# Improving an Antibody Fv Against a Helix-Turn-Helix Domain

The target was the HTH bat-type domain-containing protein from Nitrososphaerota, shown here as a sequence that may be one domain of it. The binder was an antibody Fv, a heavy and a light variable domain. Structures and outcomes alike were computed; no effect described here has been tested in the laboratory.

Target sequence: MVTEKDESTLLLTFLHNMGYVDEERAVEVGELSAALDLDTERVEEILRRLESDGYVARTRQRGGMVSFYLTGKGVIRVCSIYT

Starting binder: VH: QVQLQESGGGLVQPRGSLKLSCAASGFTFSSSLMNWVRQAPGKGLEWVARISSASYGYATYYADSVRDRFTISRDDSQSMLYLQMNNLKTEDTGIYYCVRTVSVYDSNYWGQGTTLTVSS VL: DIQLTQSPSSLAVSAGEKVTMNCKSSQNPPFEILLSMLLAWYRQKPGQSPKLLIYWASTRASGVPDRFTGSGSGTDFTLTISSVQAEDLAVYYCKQTLFQTTFGGGTKLEIK

Predicted structure:
Amino acid sequence: MVTEKDESTLLLTFLHNMGYVDEERAVEVGELSAALDLDTERVEEILRRLESDGYVARTRQRGGMVSFYLTGKGVIRVCSIYT
Amino acid sequence: QVQLQESGGGLVQPRGSLKLSCAASGFTFSSSLMNWVRQAPGKGLEWVARISSASYGYATYYADSVRDRFTISRDDSQSMLYLQMNNLKTEDTGIYYCVRTVSVYDSNYWGQGTTLTVSS
Amino acid sequence: DIQLTQSPSSLAVSAGEKVTMNCKSSQNPPFEILLSMLLAWYRQKPGQSPKLLIYWASTRASGVPDRFTGSGSGTDFTLTISSVQAEDLAVYYCKQTLFQTTFGGGTKLEIK
Repeated sequence: MVTEKDESTLLLTFLHNMGYVDEERAVEVGELSAALDLDTERVEEILRRLESDGYVARTRQRGGMVSFYLTGKGVIRVCSIYT
Repeated sequence: QVQLQESGGGLVQPRGSLKLSCAASGFTFSSSLMNWVRQAPGKGLEWVARISSASYGYATYYADSVRDRFTISRDDSQSMLYLQMNNLKTEDTGIYYCVRTVSVYDSNYWGQGTTLTVSS
Repeated sequence: DIQLTQSPSSLAVSAGEKVTMNCKSSQNPPFEILLSMLLAWYRQKPGQSPKLLIYWASTRASGVPDRFTGSGSGTDFTLTISSVQAEDLAVYYCKQTLFQTTFGGGTKLEIK
């Protein structure tokens, strides 16, 4: 379940609810950071950990900006919160 | 230690303009999101605007009440946050705070505020 | 744009009494869980900056006493103070952030 210090769960839930679930529907770190009003450096740090654990993946958009989306493992992780 | 110091407030006539500044220190300003929040006399808090970091294109968000009249901006080389306010209205009167949010678990960091009065 | 409506706007109680205040969000879920994660309660004592009390609708921030309880989900949220103390004299705000940040209008708590 969600812990009081687990912003990872917040980020995963946001990505799922907003439909960032494949390479064509990914979100830039700055947009994610601004949408939730969280420091960009903090968001990057959490996303790197989530990527290392296989819950998110990165993609590059035109112009070289790095974006993130949920993997299938990430979707399952979020769905386990709902059930 | 985080410090935020606002300046530039004053008395302005309706439809006038004014630019607020906030000097920041004690943290990595260039990677931080920054906000303006205001509080009208005897009223509650109202969020005004947010700006992201340079590495993510300075994405901005505004409250509907100030959209198209206010512009948030920053100068990372000087660790300065700005709010350009145009076409001012009497309802814009209040104390304006520079605010940094870090995480959902902790309180934000707030400046002491600078006062804008819009009056004929 | 999210609107947060707080009630009551003010109240006065004696020390030791229970206080309940409400916050209603105009945002309709399909995002019930996300919205709850984004709902926070702040306390602003006179002359001070706001301090976080509750995040994720119901989780107490570090150092916040047990007498503060957040509850609710979806669009309806409640802050309860089980036994009010003199130091609880303040204005209480709910806040929600999803692209824009919205504060509620505040509930002013006075101690008789």

Binder residues carry the prefix H: or L: for their chain, and target residues carry none. Numbering runs sequentially along each chain, not by an antibody scheme.

In the starting model, the light chain covered a largely apolar helical surface that included Leu10, Thr13, Phe14 and Met18. The heavy chain covered Gly30, Ala34 and Thr40, along with several acids: Asp37, Asp39, Glu41 and Glu44. H:Arg50 formed a salt bridge with Asp37, and H:Arg100 formed one with Asp39. Each trial below applied its changes to the incumbent, the best design so far.

## 1. Trial 1

The verdict on H:p.Leu33Ile/H:p.Arg100Lys/L:p.Ile33Leu/L:p.Tyr55Thr was unchanged predicted binding, so the incumbent stayed. In CDR-H1, H:Leu33 had packed on Ala34 and Asp39; isoleucine packed on Ser33 instead. In CDR-H3, H:Lys100 lost the salt bridge to Asp39 despite keeping the positive charge. In CDR-L1, L:Leu33 still packed on Tyr82 and added Thr13. L:Tyr55, in the framework, had made only slight contact, as did its replacement. Small gains and losses may have offset one another.

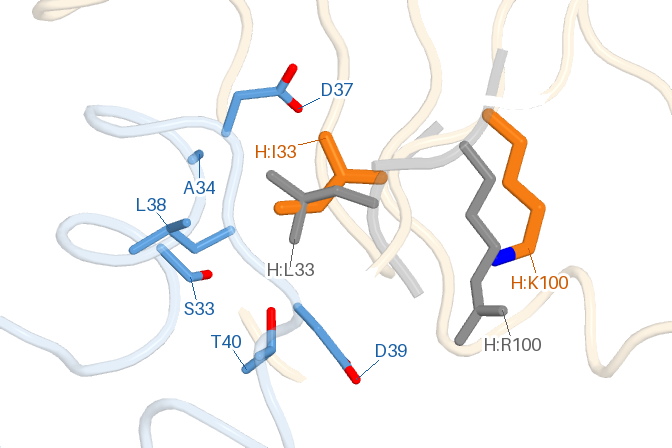
Close-up of H:p.Leu33Ile/H:p.Arg100Lys near Ser33, Ala34, Asp37 and Asp39, with the old side chains gray, the new ones orange and the target's residues blue. In every panel, a dashed line is a polar contact in that particular model; a bond that most other predictions lack is treated as absent in the text.

## 2. Trial 2

Assessed with H:p.Ser53Ala/H:p.Tyr56Gln/H:p.Tyr105Thr/L:p.Glu32Asp, the binder was predicted to underperform the incumbent, which was kept. In CDR-H2, H:Tyr56 had packed on Val29, Gly30 and Thr40 and hydrogen-bonded to Glu44. Glutamine kept only Gly30. In CDR-H3, H:Thr105 lost most of the tyrosine's contact with Asp6 and Glu7. H:Ser53 (CDR-H2) had only brushed Thr40, and L:Glu32 (CDR-L1) had no steady contact. Losing the broad aromatic ring at H:56 probably contributed.

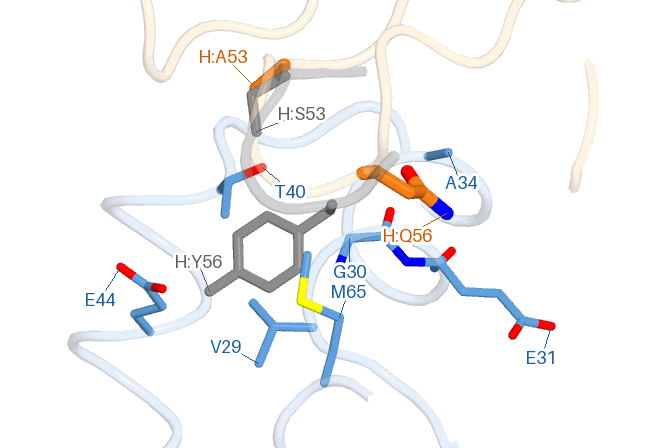
Close-up of H:p.Tyr56Gln/H:p.Ser53Ala near Val29, Gly30, Thr40 and Glu44 of the target.

## 3. Trial 3

Relative to the incumbent, H:p.Ser31Gly/H:p.Thr101Lys/L:p.Leu34Tyr/L:p.Leu98Met made the predicted interaction with the target much weaker, and the incumbent stood. The variant could not be placed reliably, so its new contacts are unknown. Previously, H:Ser31 (CDR-H1) had bonded to Glu41 and H:Thr101 (CDR-H3) to Asp37. L:Leu34 (CDR-L1) had packed on Thr13, Phe14 and Asn17, and L:Leu98 (CDR-L3) on Phe14. The bulkier, more polar tyrosine may have suited the L:34 site poorly, but four changes came together.

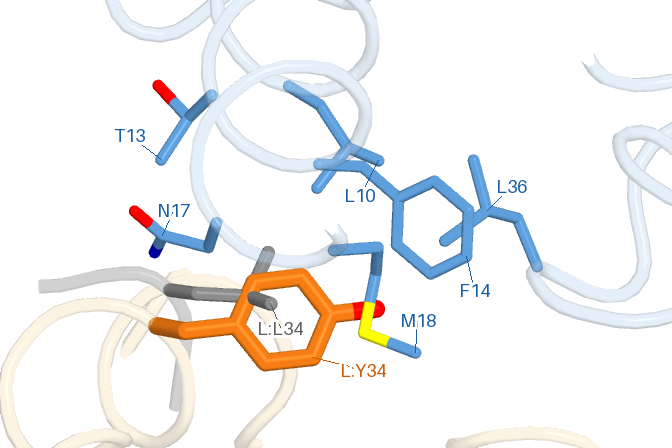
Close-up of L:p.Leu34Tyr near Thr13, Phe14 and Asn17 of the target.

## 4. Trial 4

H:p.Ser52Leu/H:p.Ser53Pro/L:p.Thr97Ser had a clear predicted consequence for complex formation: a gain. All three changes were carried forward. In CDR-H2, H:Ser52 had made no steady contact, whereas leucine packed on Gly30. Its neighbor H:Pro53 packed on Thr40, which serine had hardly met. In CDR-L3, L:Ser97 gave up threonine's packing on Leu36 for light contact with Ala35, Leu36 and Asp37. Elsewhere, L:Ser58 and L:Thr59 gained hydrogen bonds to Lys5. The added apolar surface in CDR-H2 may have helped.

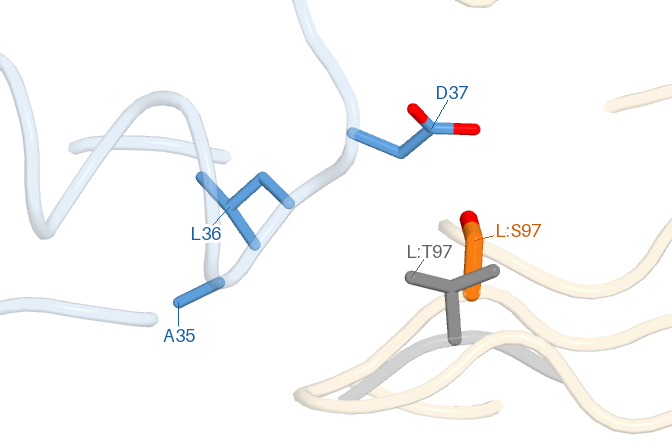
Close-up of L:p.Thr97Ser near Ala35, Leu36 and Asp37 of the target.

## 5. Trial 5

The binder with H:p.Tyr56Leu/L:p.Phe31Asn/L:p.Leu98Arg was predicted to underperform the incumbent by a wide margin, and was dropped. No trustworthy arrangement of the complex emerged. In the incumbent, H:Tyr56 packed on Val29, Gly30, Thr40 and Met65 and bonded to Glu44. L:Phe31 (CDR-L1) packed on Asn17 and Met18, and L:Leu98 on Phe14. Arginine would bring a positive charge to an apolar contact, a plausible though unisolated cause.

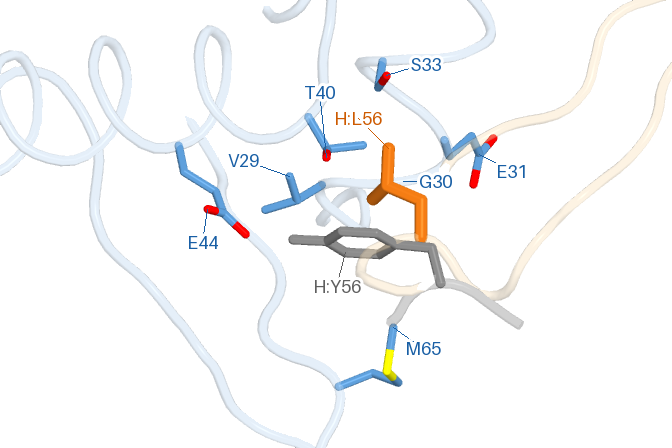
Close-up of H:p.Tyr56Leu, laid onto the earlier design's pose, near Val29, Gly30, Thr40, Glu44 and Met65 of the target.

## 6. Trial 6

The verdict on H:p.Ser31Leu/H:p.Leu52Phe/L:p.Leu98Gly was greatly reduced predicted binding, and the incumbent remained. Again, the modelled complex was too uncertain to read new contacts from. H:Ser31 had bonded to Glu41 and, through its own backbone, to Thr40. H:Leu52 had packed on Gly30, and L:Leu98 on Phe14. Leucine's side chain cannot hydrogen-bond to Glu41, and glycine offers no side chain to cover Phe14; either loss may have mattered.

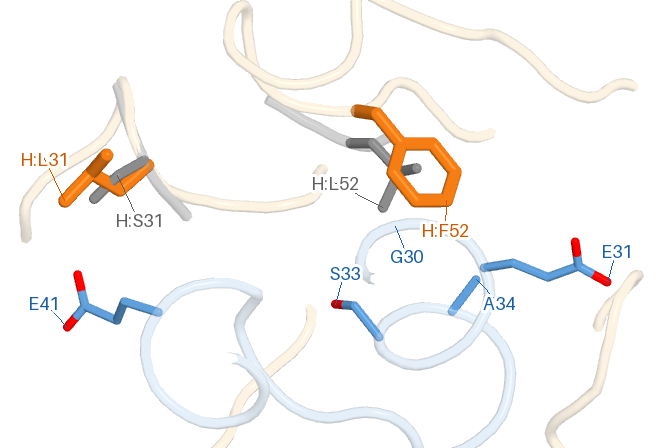
Close-up of H:p.Leu52Phe/H:p.Ser31Leu near Gly30, Ser33, Ala34 and Glu41 of the target.

## 7. Trial 7

Assessed with H:p.Tyr56Thr/H:p.Ser103Thr/L:p.Leu34Val, the binder was predicted to fall short of the incumbent, which was retained. L:Val34 still packed on Thr13 and Phe14, as leucine had. H:Thr56, however, only grazed Gly30 and Thr40 and lost the bond to Glu44. H:Ser103 (CDR-H3) had made light contacts that threonine did not keep, and nearby H:Val104 lost its contacts with Glu7. The small side chain at H:56 was probably one source of the loss.

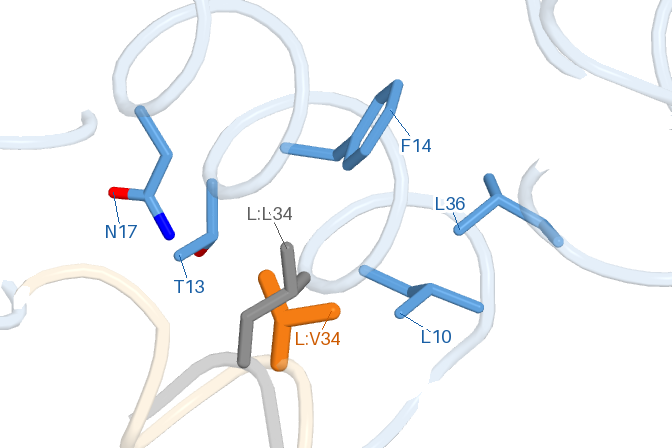
Close-up of L:p.Leu34Val near Leu10, Thr13, Phe14 and Leu36 of the target.

## 8. Trial 8

Relative to the incumbent, H:p.Leu33His/H:p.Val104Ile/H:p.Tyr105Met/L:p.Ser58Gln made the predicted interaction weaker, so none was adopted. H:His33 gained hydrogen bonds to Ser33, Asp37 and the backbone of Leu38. H:Ile104 kept its Glu7 contacts and added Leu10, while H:Met105 kept packing on Glu7. But L:Gln58 (CDR-L2) lost the bond to Lys5, as did the unchanged L:Thr59, and H:Asn35 lost its bond to Asp37. Those lost polar contacts may have outweighed the new ones.

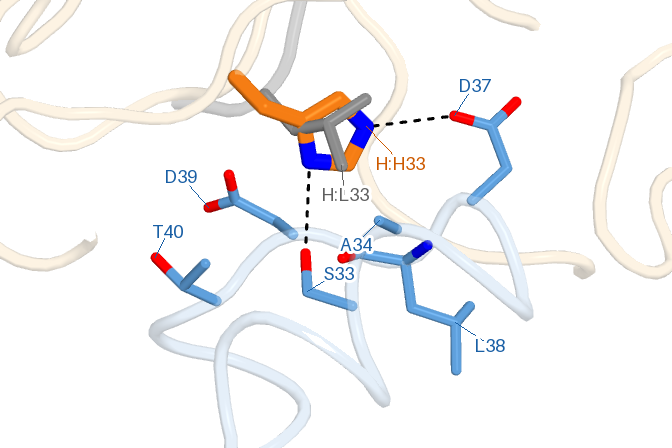
Close-up of H:p.Leu33His near Ser33, Asp37, Leu38 and Asp39 of the target.

## 9. Trial 9

H:p.Leu52Phe/H:p.Ser55Ala/H:p.Thr101Ile/L:p.Met37Gln had a large predicted consequence for complex formation: a loss. The incumbent was kept. H:Phe52 packed more widely, on Gly30, Ser33, Ala34 and Thr40. H:Ile101 still packed on Asp37, and H:Ser55 (CDR-H2) had no steady contact before or after. In CDR-L1, L:Gln37 kept methionine's packing on Leu10 and Thr13 and added a bond to Thr13. H:Asn35 lost its bond to Asp37, but the contacts do not explain so large a drop.

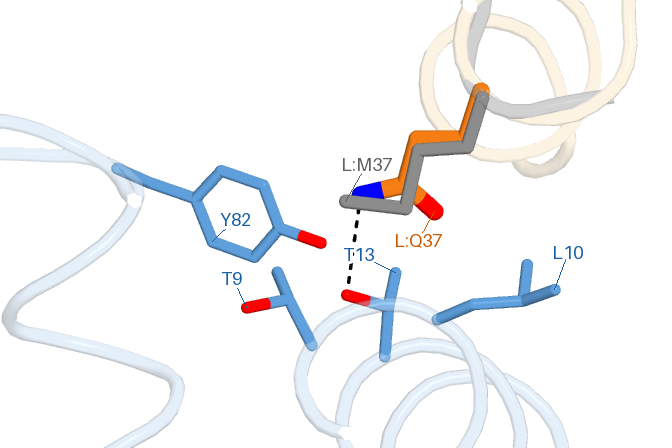
Close-up of L:p.Met37Gln near Thr9, Leu10, Thr13 and Tyr82 of the target.

## 10. Trial 10

The binder with H:p.Asn108Gly/L:p.Pro30Gln/L:p.Glu32Asp/L:p.Leu35Ile was predicted to outbind the incumbent, and it became the new one, with all four changes retained. In CDR-L1, L:Pro30 had bonded to Asn17 through its own backbone. Glutamine kept that bond and added one from its side chain to the backbone of Asn17. H:108 (CDR-H3), L:32 and L:35 (both CDR-L1) had no steady contact before or after. The extra hydrogen bond is a plausible contributor, not an isolated cause.

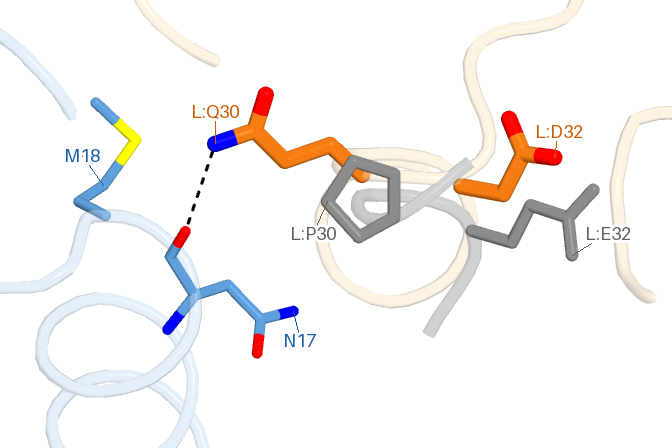
Close-up of L:p.Pro30Gln/L:p.Glu32Asp near Asn17 and Met18 of the target.

## 11. Trial 11

The verdict on H:p.Ser32Ile/H:p.Arg50Asn/H:p.Tyr56His/H:p.Val102Ser was reduced predicted binding, and the incumbent held. In CDR-H2, H:Asn50 lost arginine's salt bridge with Asp37 and its contacts with Ala34. H:His56 kept packing on Val29, Gly30 and Thr40 but lost Met65 and the bond to Glu44. In CDR-H3, H:Ser102 lost a backbone pairing with Asp39. H:32 (CDR-H1) only touched Asp39 either way. Replacing a positive charge beside an acid with a neutral side chain probably hurt.

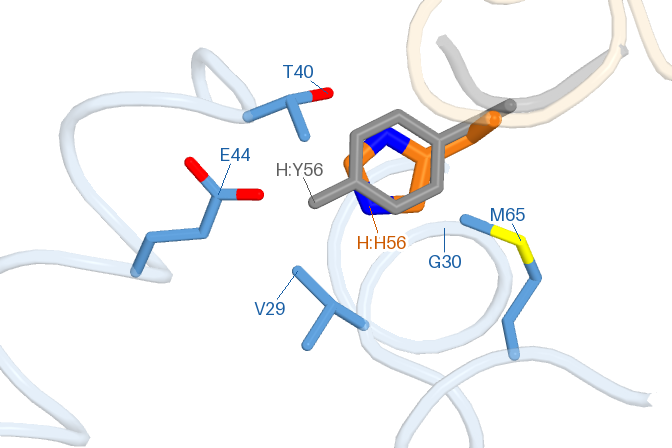
Close-up of H:p.Tyr56His near Val29, Gly30, Thr40, Glu44 and Met65 of the target.

## 12. Trial 12

Assessed with H:p.Arg100Phe/H:p.Tyr105Leu/L:p.Thr59Ser/L:p.Leu98Phe, the binder was predicted to underperform the incumbent, which stayed in place. H:Phe100 lost the salt bridge to Asp39, and H:Leu105 lost tyrosine's packing on Glu7 and bond to Arg42. L:Ser59 (CDR-L2) kept its bond to Lys5. L:Phe98 packed on Phe14 and also Met18, yet L:Gln30 lost its side-chain bond to Asn17. Trial 1 had lost the same salt bridge without penalty, so the contacts single out no cause.

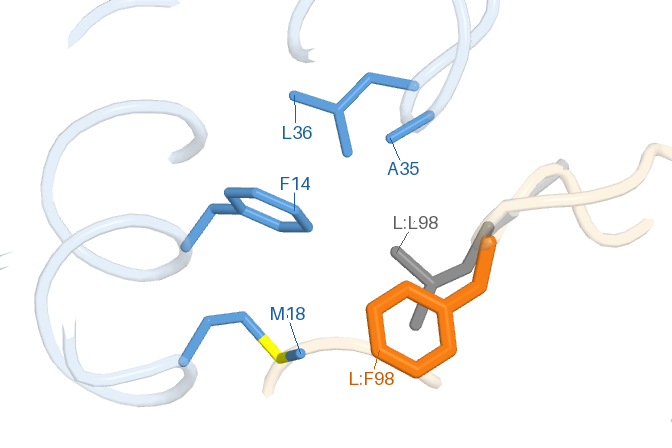
Close-up of L:p.Leu98Phe near Phe14, Met18, Ala35 and Leu36 of the target.

## 13. Trial 13

Relative to the incumbent, H:p.Pro53Thr/H:p.Tyr105Phe/L:p.Ser58Asn/L:p.Phe99Ala made the predicted interaction far weaker, and the set was rejected. In CDR-L3, L:Phe99 had packed on Phe14, Met18 and Ala35 and paired with Ala35 backbone to backbone. Alanine only touched Ala35. H:Thr53 lost most of proline's contact with Thr40. H:Phe105 packed on Lys5, Asp6 and Glu7, and L:Asn58 kept the bond to Lys5. Losing both the ring and the pairing at L:99 may have been costly.

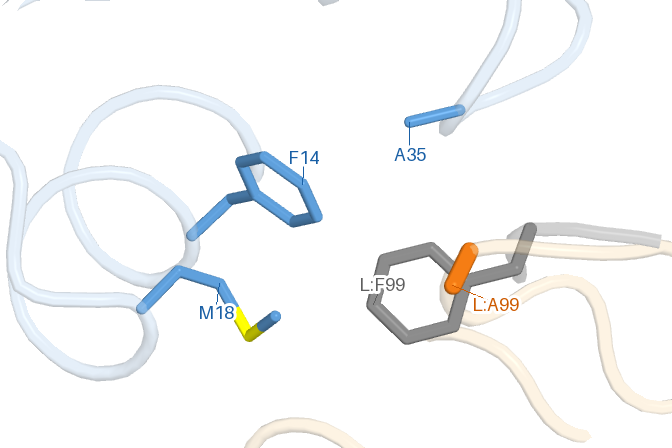
Close-up of L:p.Phe99Ala near Phe14, Met18 and Ala35 of the target.

## 14. Trial 14

H:p.Ser32Ala/H:p.Tyr105Ser/L:p.Phe99Tyr/L:p.Gln100Pro had a clear predicted consequence for complex formation: a gain. All four changes entered the incumbent. L:Tyr99 kept the backbone pairing and packing with Ala35 but gave up Phe14 and Met18. H:Ser105 barely met Glu7 and lost the bond to Arg42. H:Ala32 still only touched Asp39, and L:100 (CDR-L3) had no steady contact before or after. These contacts, fewer at the changed positions, do not explain the improvement.

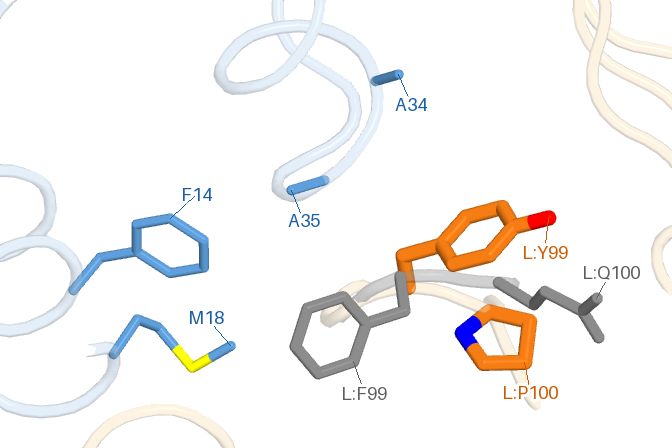
Close-up of L:p.Phe99Tyr/L:p.Gln100Pro near Phe14, Met18, Ala34 and Ala35 of the target.

## 15. Trial 15

The binder with H:p.Leu33Ile/H:p.Pro53Ala/L:p.Leu34Tyr/L:p.Ser97Asn was predicted to underperform the incumbent badly, and was discarded. Its placement on the target was unreliable. H:Leu33 had packed on Ser33 and bonded to Asp39 through its backbone; H:Pro53 had packed on Thr40, and L:Leu34 on Thr13 and Phe14. L:Ser97 had made only light contacts. As in Trial 3, a larger tyrosine at L:34 may have fitted poorly, though its effect was not isolated.

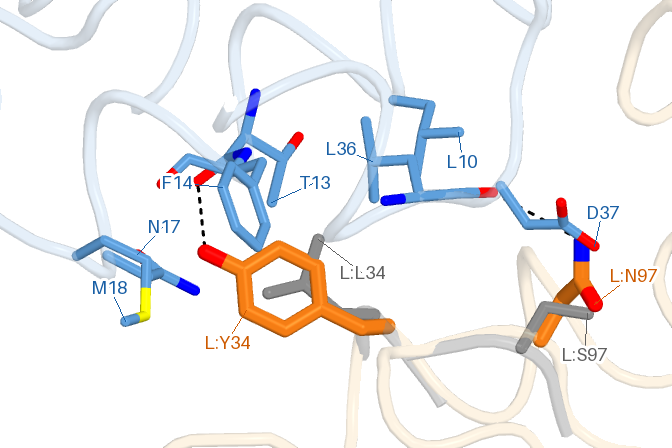
Close-up of L:p.Leu34Tyr/L:p.Ser97Asn near Thr13, Phe14, Leu36 and Asp37 of the target.

## 16. Trial 16

The verdict on H:p.Leu52Lys/H:p.Tyr56Phe/L:p.Gln30Ser/L:p.Leu98Ile was greatly reduced predicted binding, leaving the incumbent in place. H:Phe56 kept all of tyrosine's packing but lost the bond to Glu44, as expected without the hydroxyl. H:Lys52 packed on Gly30 and Ala34. L:Ser30 lost both hydrogen bonds to Asn17, and L:Ile98 no longer packed on Phe14. The lost polar contacts probably contributed, together with the uncovered Phe14.

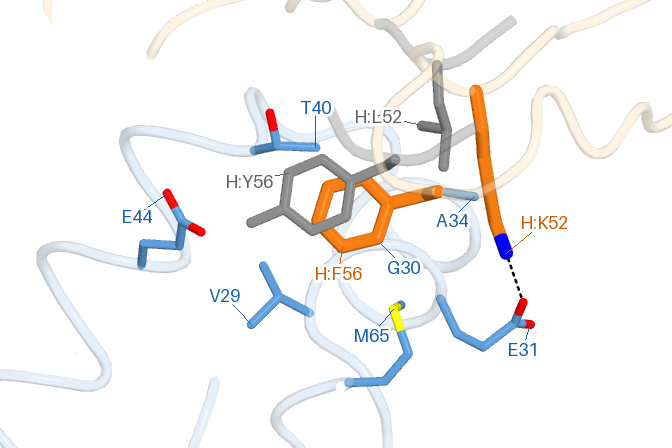
Close-up of H:p.Tyr56Phe/H:p.Leu52Lys near Val29, Gly30, Ala34, Thr40, Glu44 and Met65 of the target.

## The final design

The overall best was the incumbent established in Trial 14, predicted to bind far better than the starting design. It combined the changes adopted in Trials 4, 10 and 14.

Final binder: VH: QVQLQESGGGLVQPRGSLKLSCAASGFTFSSALMNWVRQAPGKGLEWVARILPASYGYATYYADSVRDRFTISRDDSQSMLYLQMNNLKTEDTGIYYCVRTVSVSDSGYWGQGTTLTVSS VL: DIQLTQSPSSLAVSAGEKVTMNCKSSQNPQFDILISMLLAWYRQKPGQSPKLLIYWASTRASGVPDRFTGSGSGTDFTLTISSVQAEDLAVYYCKQSLYPTTFGGGTKLEIK

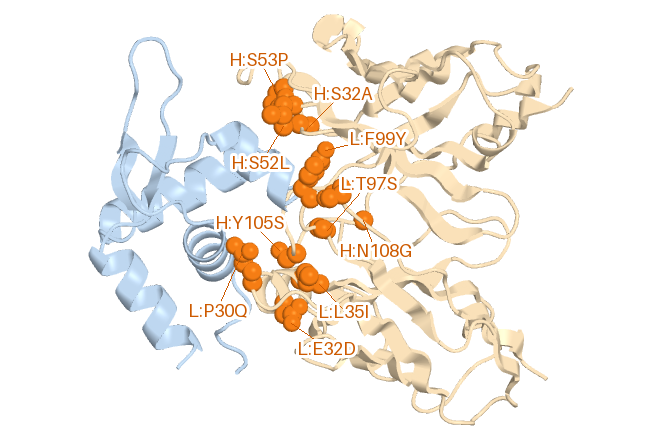
The whole final complex, with the target pale blue, the binder pale orange and the side chains that differ from the start shown as orange spheres.

## What this target wants from a binder

The predictions favored tyrosine at H:56, where the ring covered Val29, Gly30, Thr40 and Met65 and the side chain also bonded to Glu44. Five replacements all appeared in losing sets, and none was seen to keep that bond. They also favored arginine at H:50, facing Asp37, although only one alternative was tried. Leucine at H:52 and proline at H:53 arrived together in a gain; later replacements at either position fell in losing sets.

On the light chain, the predictions favored leucine at L:98 against Phe14: methionine, arginine, glycine, phenylalanine and isoleucine all came in losing sets. Leucine also suited L:34, where tyrosine twice accompanied a large loss. Glutamine at L:30 served Asn17, while tyrosine at L:99 kept the pairing with Ala35 that alanine lost.

Not every contact proved essential. Serine at H:105 was accepted despite losing contacts, and lysine at H:100 cost nothing overall in its set. The cautious advice is to avoid stripping the ring from H:56, the positive charge from H:50 or the leucine from L:98. Because changes were tested in groups, these remain well-supported suspicions, not isolated effects.